# Reading the interface of a helical minibinder on a bacterial peroxidase

The target is a protein from Pseudomonadota annotated as a peroxidase. The binding site was largely helical and took in three stretches of its chain: an N-terminal patch from N12 to Q18, a charged region from D32 to R46, and a long C-terminal run from D156 to S183.

Target sequence: MSFLLSSPGTTNLPDVFQKYPKRGIMILHLIDDIMREESPLTDGERELIFTYISGLNSCSFCFHSHVPAATAYGIDESIFGDMKINLDSPKVDKKLQPILIYAKKLTLTPTQVTKADVDAIYAEGWNEQAFFDVVCICCVVNFMNRFVNGVGVDVDPETAHQTGASVLPTIGYSGWAANLEKSLAS

Starting binder, 70 residues: FLRFLLQTLAELESGDPSGPAAQRRARKARRRRKKTGRTEADDEEDEEELRQKGIKAIRALLAKYLREHQ

In silico complex, binder last:
């Protein structure tokens, strides 16, 4: 159930952004830059991190809508489960393990991040840009997890999945922002 | 919600590669082709697959919307 008075009943994220397009556009551009601009991390790896954190925070919408983005960019679907990622699967690249450990720590206990946690990322051959991008991804995912739960986005998992699949690997965050801009100008 | 679905469907059905996400993917694909054995045709096939999956997802959402708003 939505917490917005103008959105009685079931609410999907597009409904929220259509009601509040100016902030929706800014949010989408921030996410677009973090998730799609040039990075040592692939688009699929960044969507995997998005999905992992969303599961840690029990954000059903964000988890289910980002699974199809991750799989569209080459992440094996079999690693996803009941709001979780099977970290022991051989299909999870070992170089991602310290990134996911770091992401969990930064999400759940941010003041307990240590130099050893970061050193483990560098030990897999990631450079400083990759680490900085990981920090930004962790922050924006936590922002979105809180945002969608805060406004009461409450579509079922299948609807969340189809919403993500329709836009995230195709027109992307930037295309979605552009469509909101067109609607605002009309 | 219906406006979102119709706008997204129209963009995907047009096949227009000029959108910002598609342009960014094209730049990334060109860089990959320089370092790998992938061809322009391989990348075009990947783009078509993404587009068709998105259309399928939109059609599923429209079907659900129409059932719920009869």

The binder began with three helices. Its N-terminus and helix 1 lay against the target's N-terminal patch and C-terminal run, helix 2 presented basic side chains to the charged region, and helix 3 followed target residues D156 to S166. Each candidate carried one substitution and was compared with the parent sequence, meaning the best design up to that point. All structures and outcomes here came from computed predictions of the interface, and no affinity was measured.

## 1. L61→S

L61→S, in binder helix 3, was disfavored by the calculation. The leucine had rested against target T159 and Q162, and with serine the complex could no longer be placed reliably. Even polar residues like these offer methyl and methylene groups for a leucine to cover, and serine was probably too short and polar to do the same.

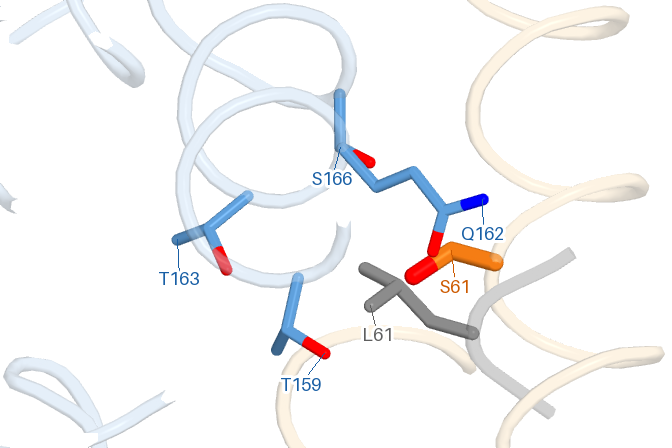
L61→S beside target T159, Q162, T163 and S166, with the old side chain gray, the new one orange and target residues blue, as in all the close-ups. Throughout, dashed lines are the polar contacts of just the one model drawn; a bond that most other predictions lack is treated as absent in the text.

## 2. R25→H

The calculation disfavored R25→H in helix 2. The arginine had hydrogen-bonded to the backbone of target P169 and T170, whereas histidine only grazed target Y73. Binder P20, A21 and A60 also lost contacts, and new ones made by binder Q7, K28 and L50 did not compensate. Histidine likely lacked the reach to donate to those backbone carbonyls.

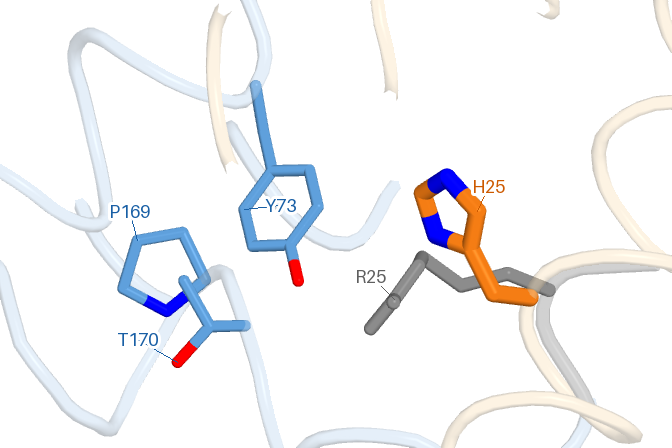
R25→H with target Y73, P169 and T170.

## 3. L5→I

L5→I, in helix 1, was favored by the calculation and became the parent sequence. Neither side chain made persistent contact with the target. Elsewhere, binder Q7 settled against target N179, binder R25 against T170 and binder L61 against T163, while the hydrogen bond from the binder's A21 backbone to target S174 disappeared. The branched isomer may have adjusted how the helices sat together, but any such effect was indirect.

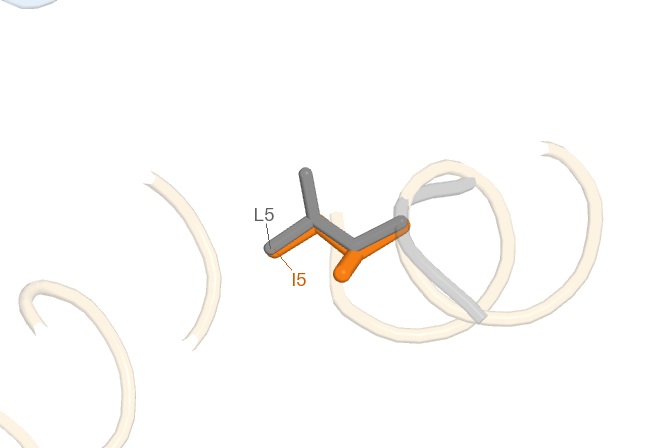
L5→I, with no target residue near enough to be drawn.

## 4. R3→E

With R3→E in helix 1, the calculation saw essentially no difference, and the parent sequence was kept. Arginine had leaned on target S183, and glutamate hydrogen-bonded to the same residue. A serine hydroxyl can accommodate a neighbor of either charge, which may be why the reversal mattered so little.

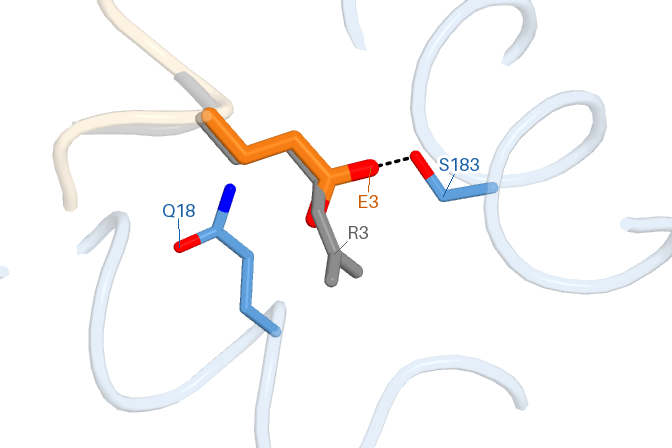
R3→E with target Q18 and S183.

## 5. A57→T

The candidate carrying A57→T in helix 3 was disfavored. Threonine touched the same target residues as alanine had, Q162, A165 and S166, but binder A60 lost its contact with Q162 and binder L61 its contact with T163. The larger, β-branched side chain plausibly acted as a wedge, holding the next turn of the helix slightly off the target.

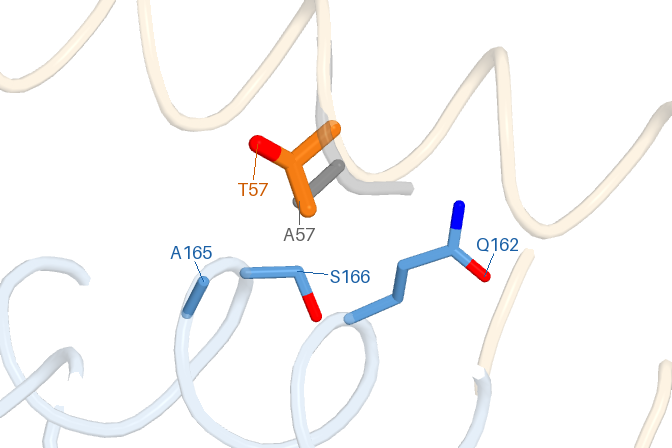
A57→T with target Q162, A165 and S166.

## 6. K28→E

Reversing a charge in helix 2 with K28→E was disfavored by the calculation. Lysine had formed a salt bridge with target D43 and a hydrogen bond to the backbone of target R36, despite lying near the positive R46. Glutamate kept neither interaction and put a negative charge beside D43. Binder P20 also left target S174, and binder R25 lost its bond to P169. The acid and the backbone carbonyl seemed to matter more here than the nearby target arginine.

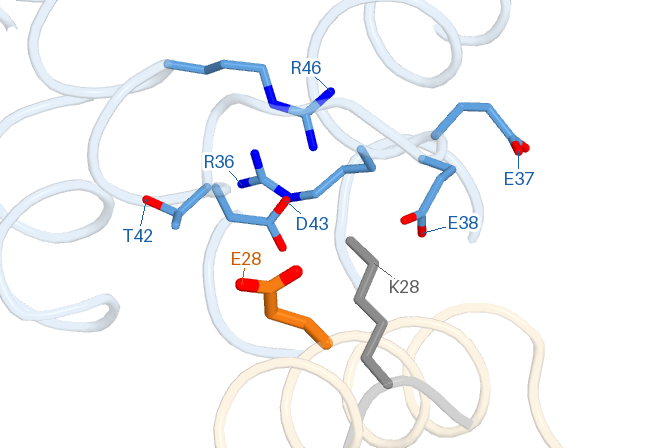
K28→E with target R36, E37, E38, T42, D43 and R46.

## 7. L12→F

L12→F, in helix 1, was strongly disfavored. Leucine had sat against target T170, and the phenylalanine candidate yielded no dependable model of the complex. Both residues are hydrophobic, so shape was the likely problem: a rigid, flat ring may not have fitted a space that suited leucine.

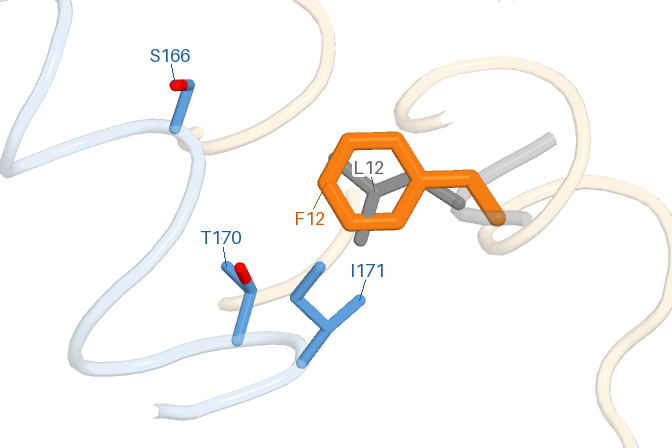
L12→F with target S166, T170 and I171.

## 8. R24→A

The calculation disfavored R24→A in helix 2. Arginine had made salt bridges to target D32 and E37 while lying along target R36. Alanine gave all of this up and merely brushed target S174. Binder P20, R25 and A60 lost contacts too, suggesting that the arginine's pairing with the acids had helped position the binder well beyond its own site.

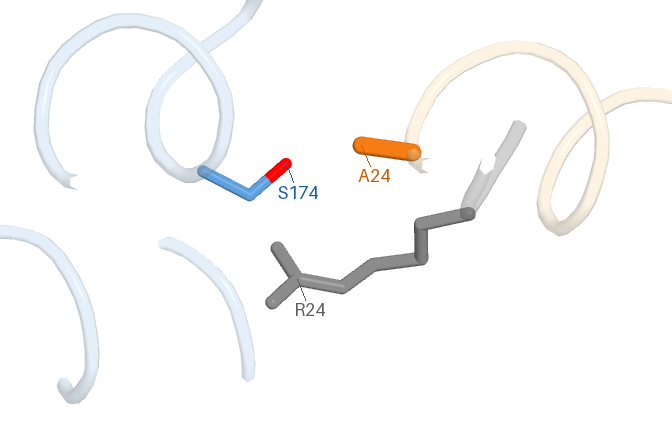
R24→A with target S174, the old binder superposed on the new pose.

## 9. K28→Y

An aromatic residue in helix 2, K28→Y, was disfavored by the calculation. Tyrosine lay against target D43 and Y73 but lacked lysine's salt bridge and its hydrogen bond to the R36 backbone. Binder R31 picked up a salt bridge to D43, at the price of approaching target R46. Meanwhile binder R25 lost its bonds to P169 and T170, and binder P20 left S174. Taken with the glutamate result, this pointed to a need for a flexible, positive hydrogen-bond donor at position 28.

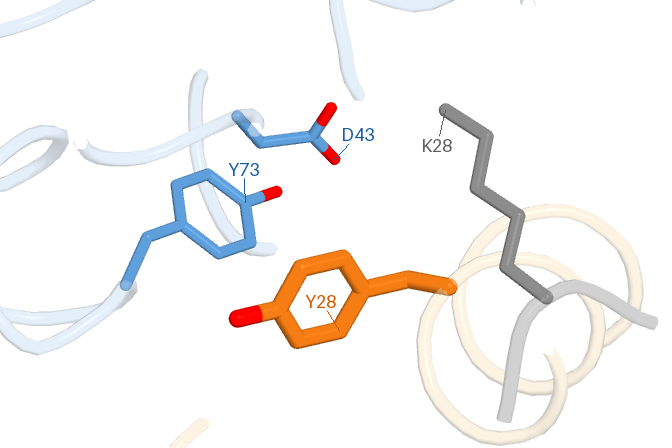
K28→Y with target D43 and Y73, the old binder superposed on the new pose.

## 10. P20→S

P20→S, in helix 2, was neither favored nor disfavored, so proline stayed. The proline ring had touched target S174, and serine replaced that contact with a hydrogen bond to it. This looked like an even trade between two small side chains.

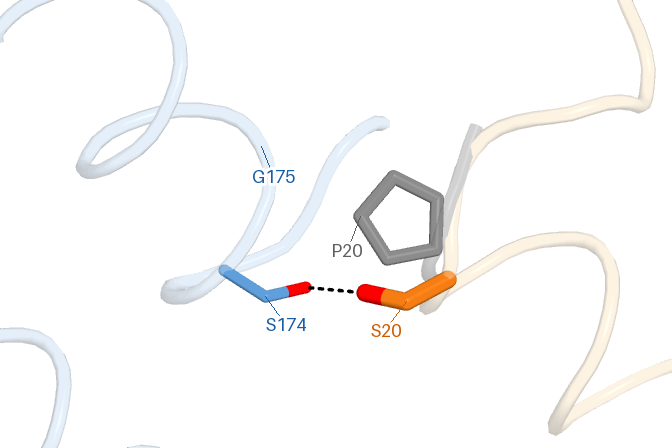
P20→S with target S174 and G175.

## 11. F4→I

The calculation came down heavily against F4→I in helix 1. Phenylalanine had nestled among target P14, T163, V167 and W176, a largely hydrophobic pocket where the N-terminal patch met the C-terminal run. With isoleucine, no trustworthy binding arrangement emerged. Hydrophobicity alone was apparently insufficient, and the length and flat face of the ring were probably needed to fill the pocket.

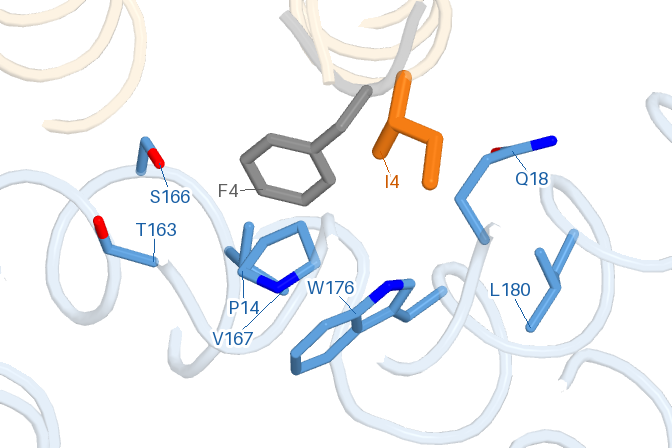
F4→I with target P14, Q18, T163, S166, V167, W176 and L180.

## 12. G54→L

G54→L, in helix 3, was strongly disfavored by the calculation. Glycine had been only in marginal contact with target A165, S166 and T170, yet the leucine candidate could not be docked with any certainty. Most likely the absence of a side chain had allowed the helix to approach closely, and leucine had nowhere to go. A residue that makes little contact does not necessarily mark an empty pocket.

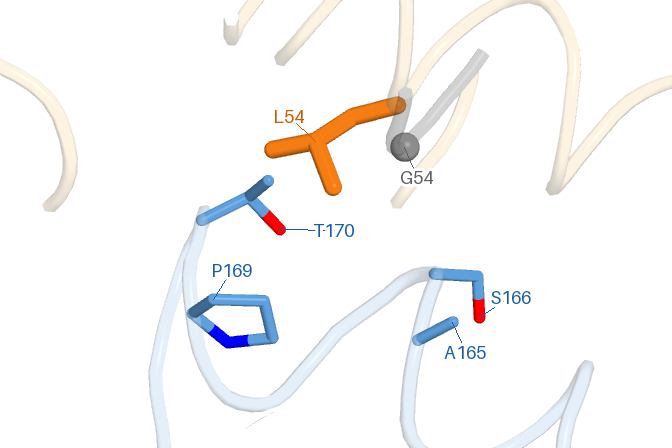
G54→L with target A165, S166, P169 and T170, the variant superposed on the earlier design's pose.

## 13. R25→N

The candidate with R25→N in helix 2 was disfavored. In the parent sequence, arginine lay against target Y73 and T170 and hydrogen-bonded to the backbone of P169 and T170. Asparagine only skimmed the latter pair, and binder P20, R24 and K64 each lost a packing contact. An amide can donate hydrogen bonds, but this short, neutral one apparently could not deliver them where arginine had.

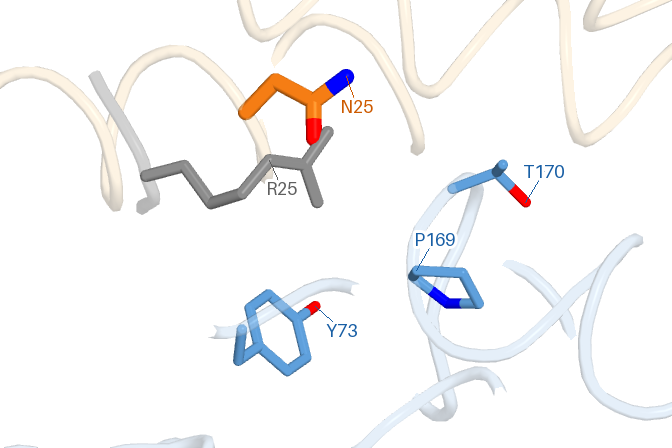
R25→N with target Y73, P169 and T170.

## 14. R25→Y

At the same position, R25→Y was disfavored by a wide margin. In place of arginine's backbone hydrogen bonds and its contacts with target Y73 and T170, there was no reliably modelled interface to inspect. Since histidine and asparagine had also fallen short, neither bulk nor a polar group seemed enough. The site appeared to suit arginine's combination of a long flexible stem and a charged, hydrogen-donating tip.

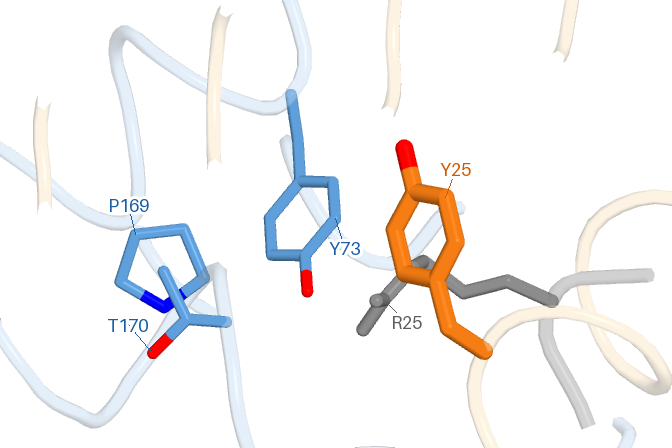
R25→Y with target Y73, P169 and T170.

## 15. A22→V

The calculation favored A22→V in helix 2, and it joined I5 in the parent sequence. Neither alanine nor valine engaged the target consistently, and the only contact change was that binder K64 stopped resting against target T159. Better packing within the binder was possible, but the interface contacts did not explain the gain.

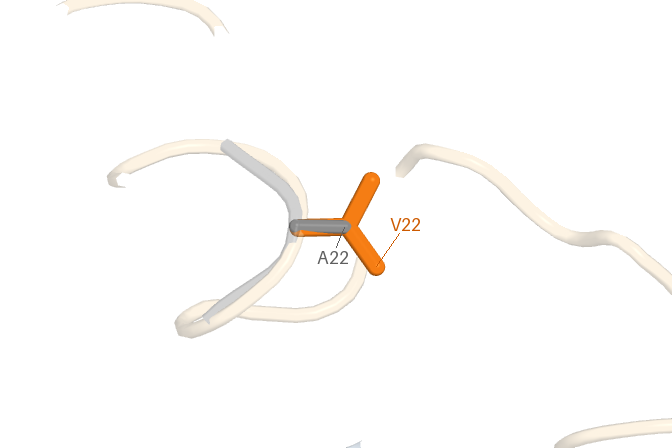
A22→V, with no target residue near enough to be drawn.

## 16. F1→M

F1→M, in the binder's N-terminal loop, was favored by the calculation and carried forward. Methionine preserved phenylalanine's contacts with target N12 and P14, along with the backbone hydrogen bonds to D15 and Q18, and its side chain also lay against D15. In helix 3, binder K64 regained contact with target T159 as binder L61 lost it. A flexible chain may have followed this partly polar surface more closely than a rigid ring.

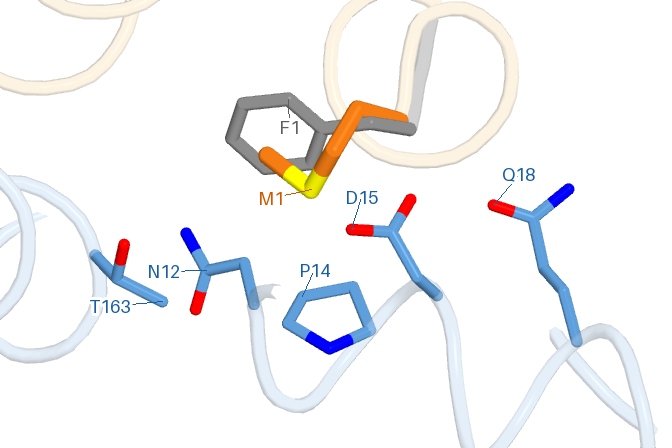
F1→M with target N12, P14, D15, Q18 and T163.

## 17. R3→E

Tried again on the updated parent sequence, R3→E was neutral in the calculation and was not adopted. Arginine had only fleeting contact with target Q18 and S183, while glutamate again hydrogen-bonded to S183. The same result in two backgrounds suggested that this position was indifferent to the sign of its charge.

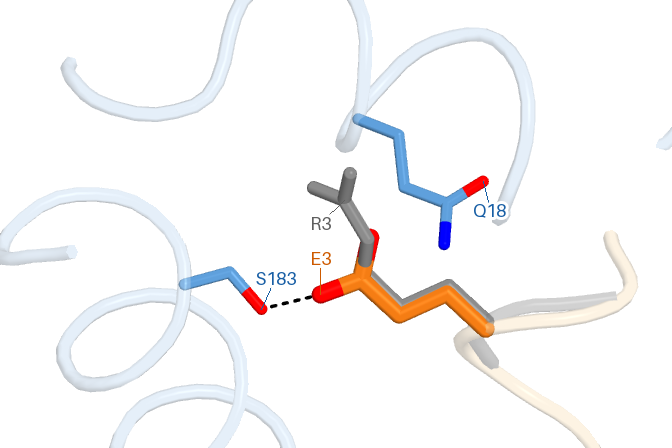
R3→E with target Q18 and S183.

## The resulting design

The best design combined L5→I, A22→V and F1→M. The calculation favored it strongly over the starting binder and predicted its interface with confidence, although whether it really binds remained unknown.

Final binder sequence: MLRFILQTLAELESGDPSGPAVQRRARKARRRRKKTGRTEADDEEDEEELRQKGIKAIRALLAKYLREHQ

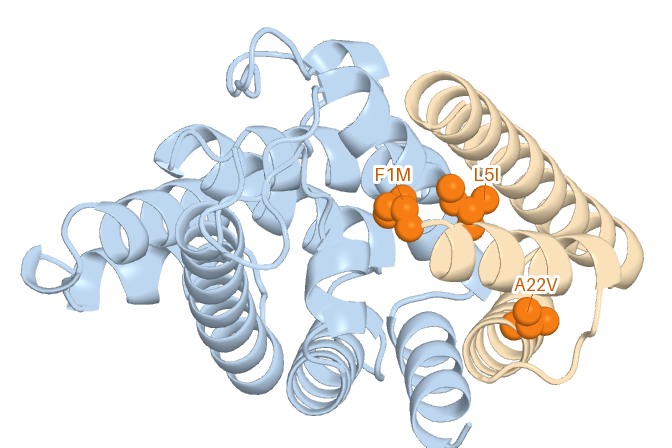
The whole final complex, with the target pale blue, the binder pale orange and the side chains that differ from the start shown as orange spheres.

## What this target wants from a binder

Along helix 1, the predictions favored well-fitted hydrophobic side chains: phenylalanine at binder position 4 in the pocket of target P14, T163, V167 and W176, and leucine at position 12 against target T170. Isoleucine at the former and phenylalanine at the latter were both heavily penalized. At position 1, methionine was preferred to phenylalanine. Binder Q7 and E11 hydrogen-bonded around target N179 and S183 in the models but were never varied.

On helix 2, the predictions favored long, positive side chains: binder R24 for target D32 and E37, binder R25 for the backbone of P169 and T170, and binder K28 for D43 and the R36 backbone. Every shorter, aromatic or acidic replacement tried at these positions was disfavored.

On helix 3, they favored a close fit, with glycine at 54 and alanine at 57 facing target A165 and S166, and leucine at 61 covering Q162 and T163. Adding bulk at 54 or 57, or shrinking 61 to serine, was the pattern to avoid. Positions 3 and 20 tolerated the polar alternatives tried, while isoleucine at 5 and valine at 22 showed that residues outside the contact surface could also improve the predicted interface.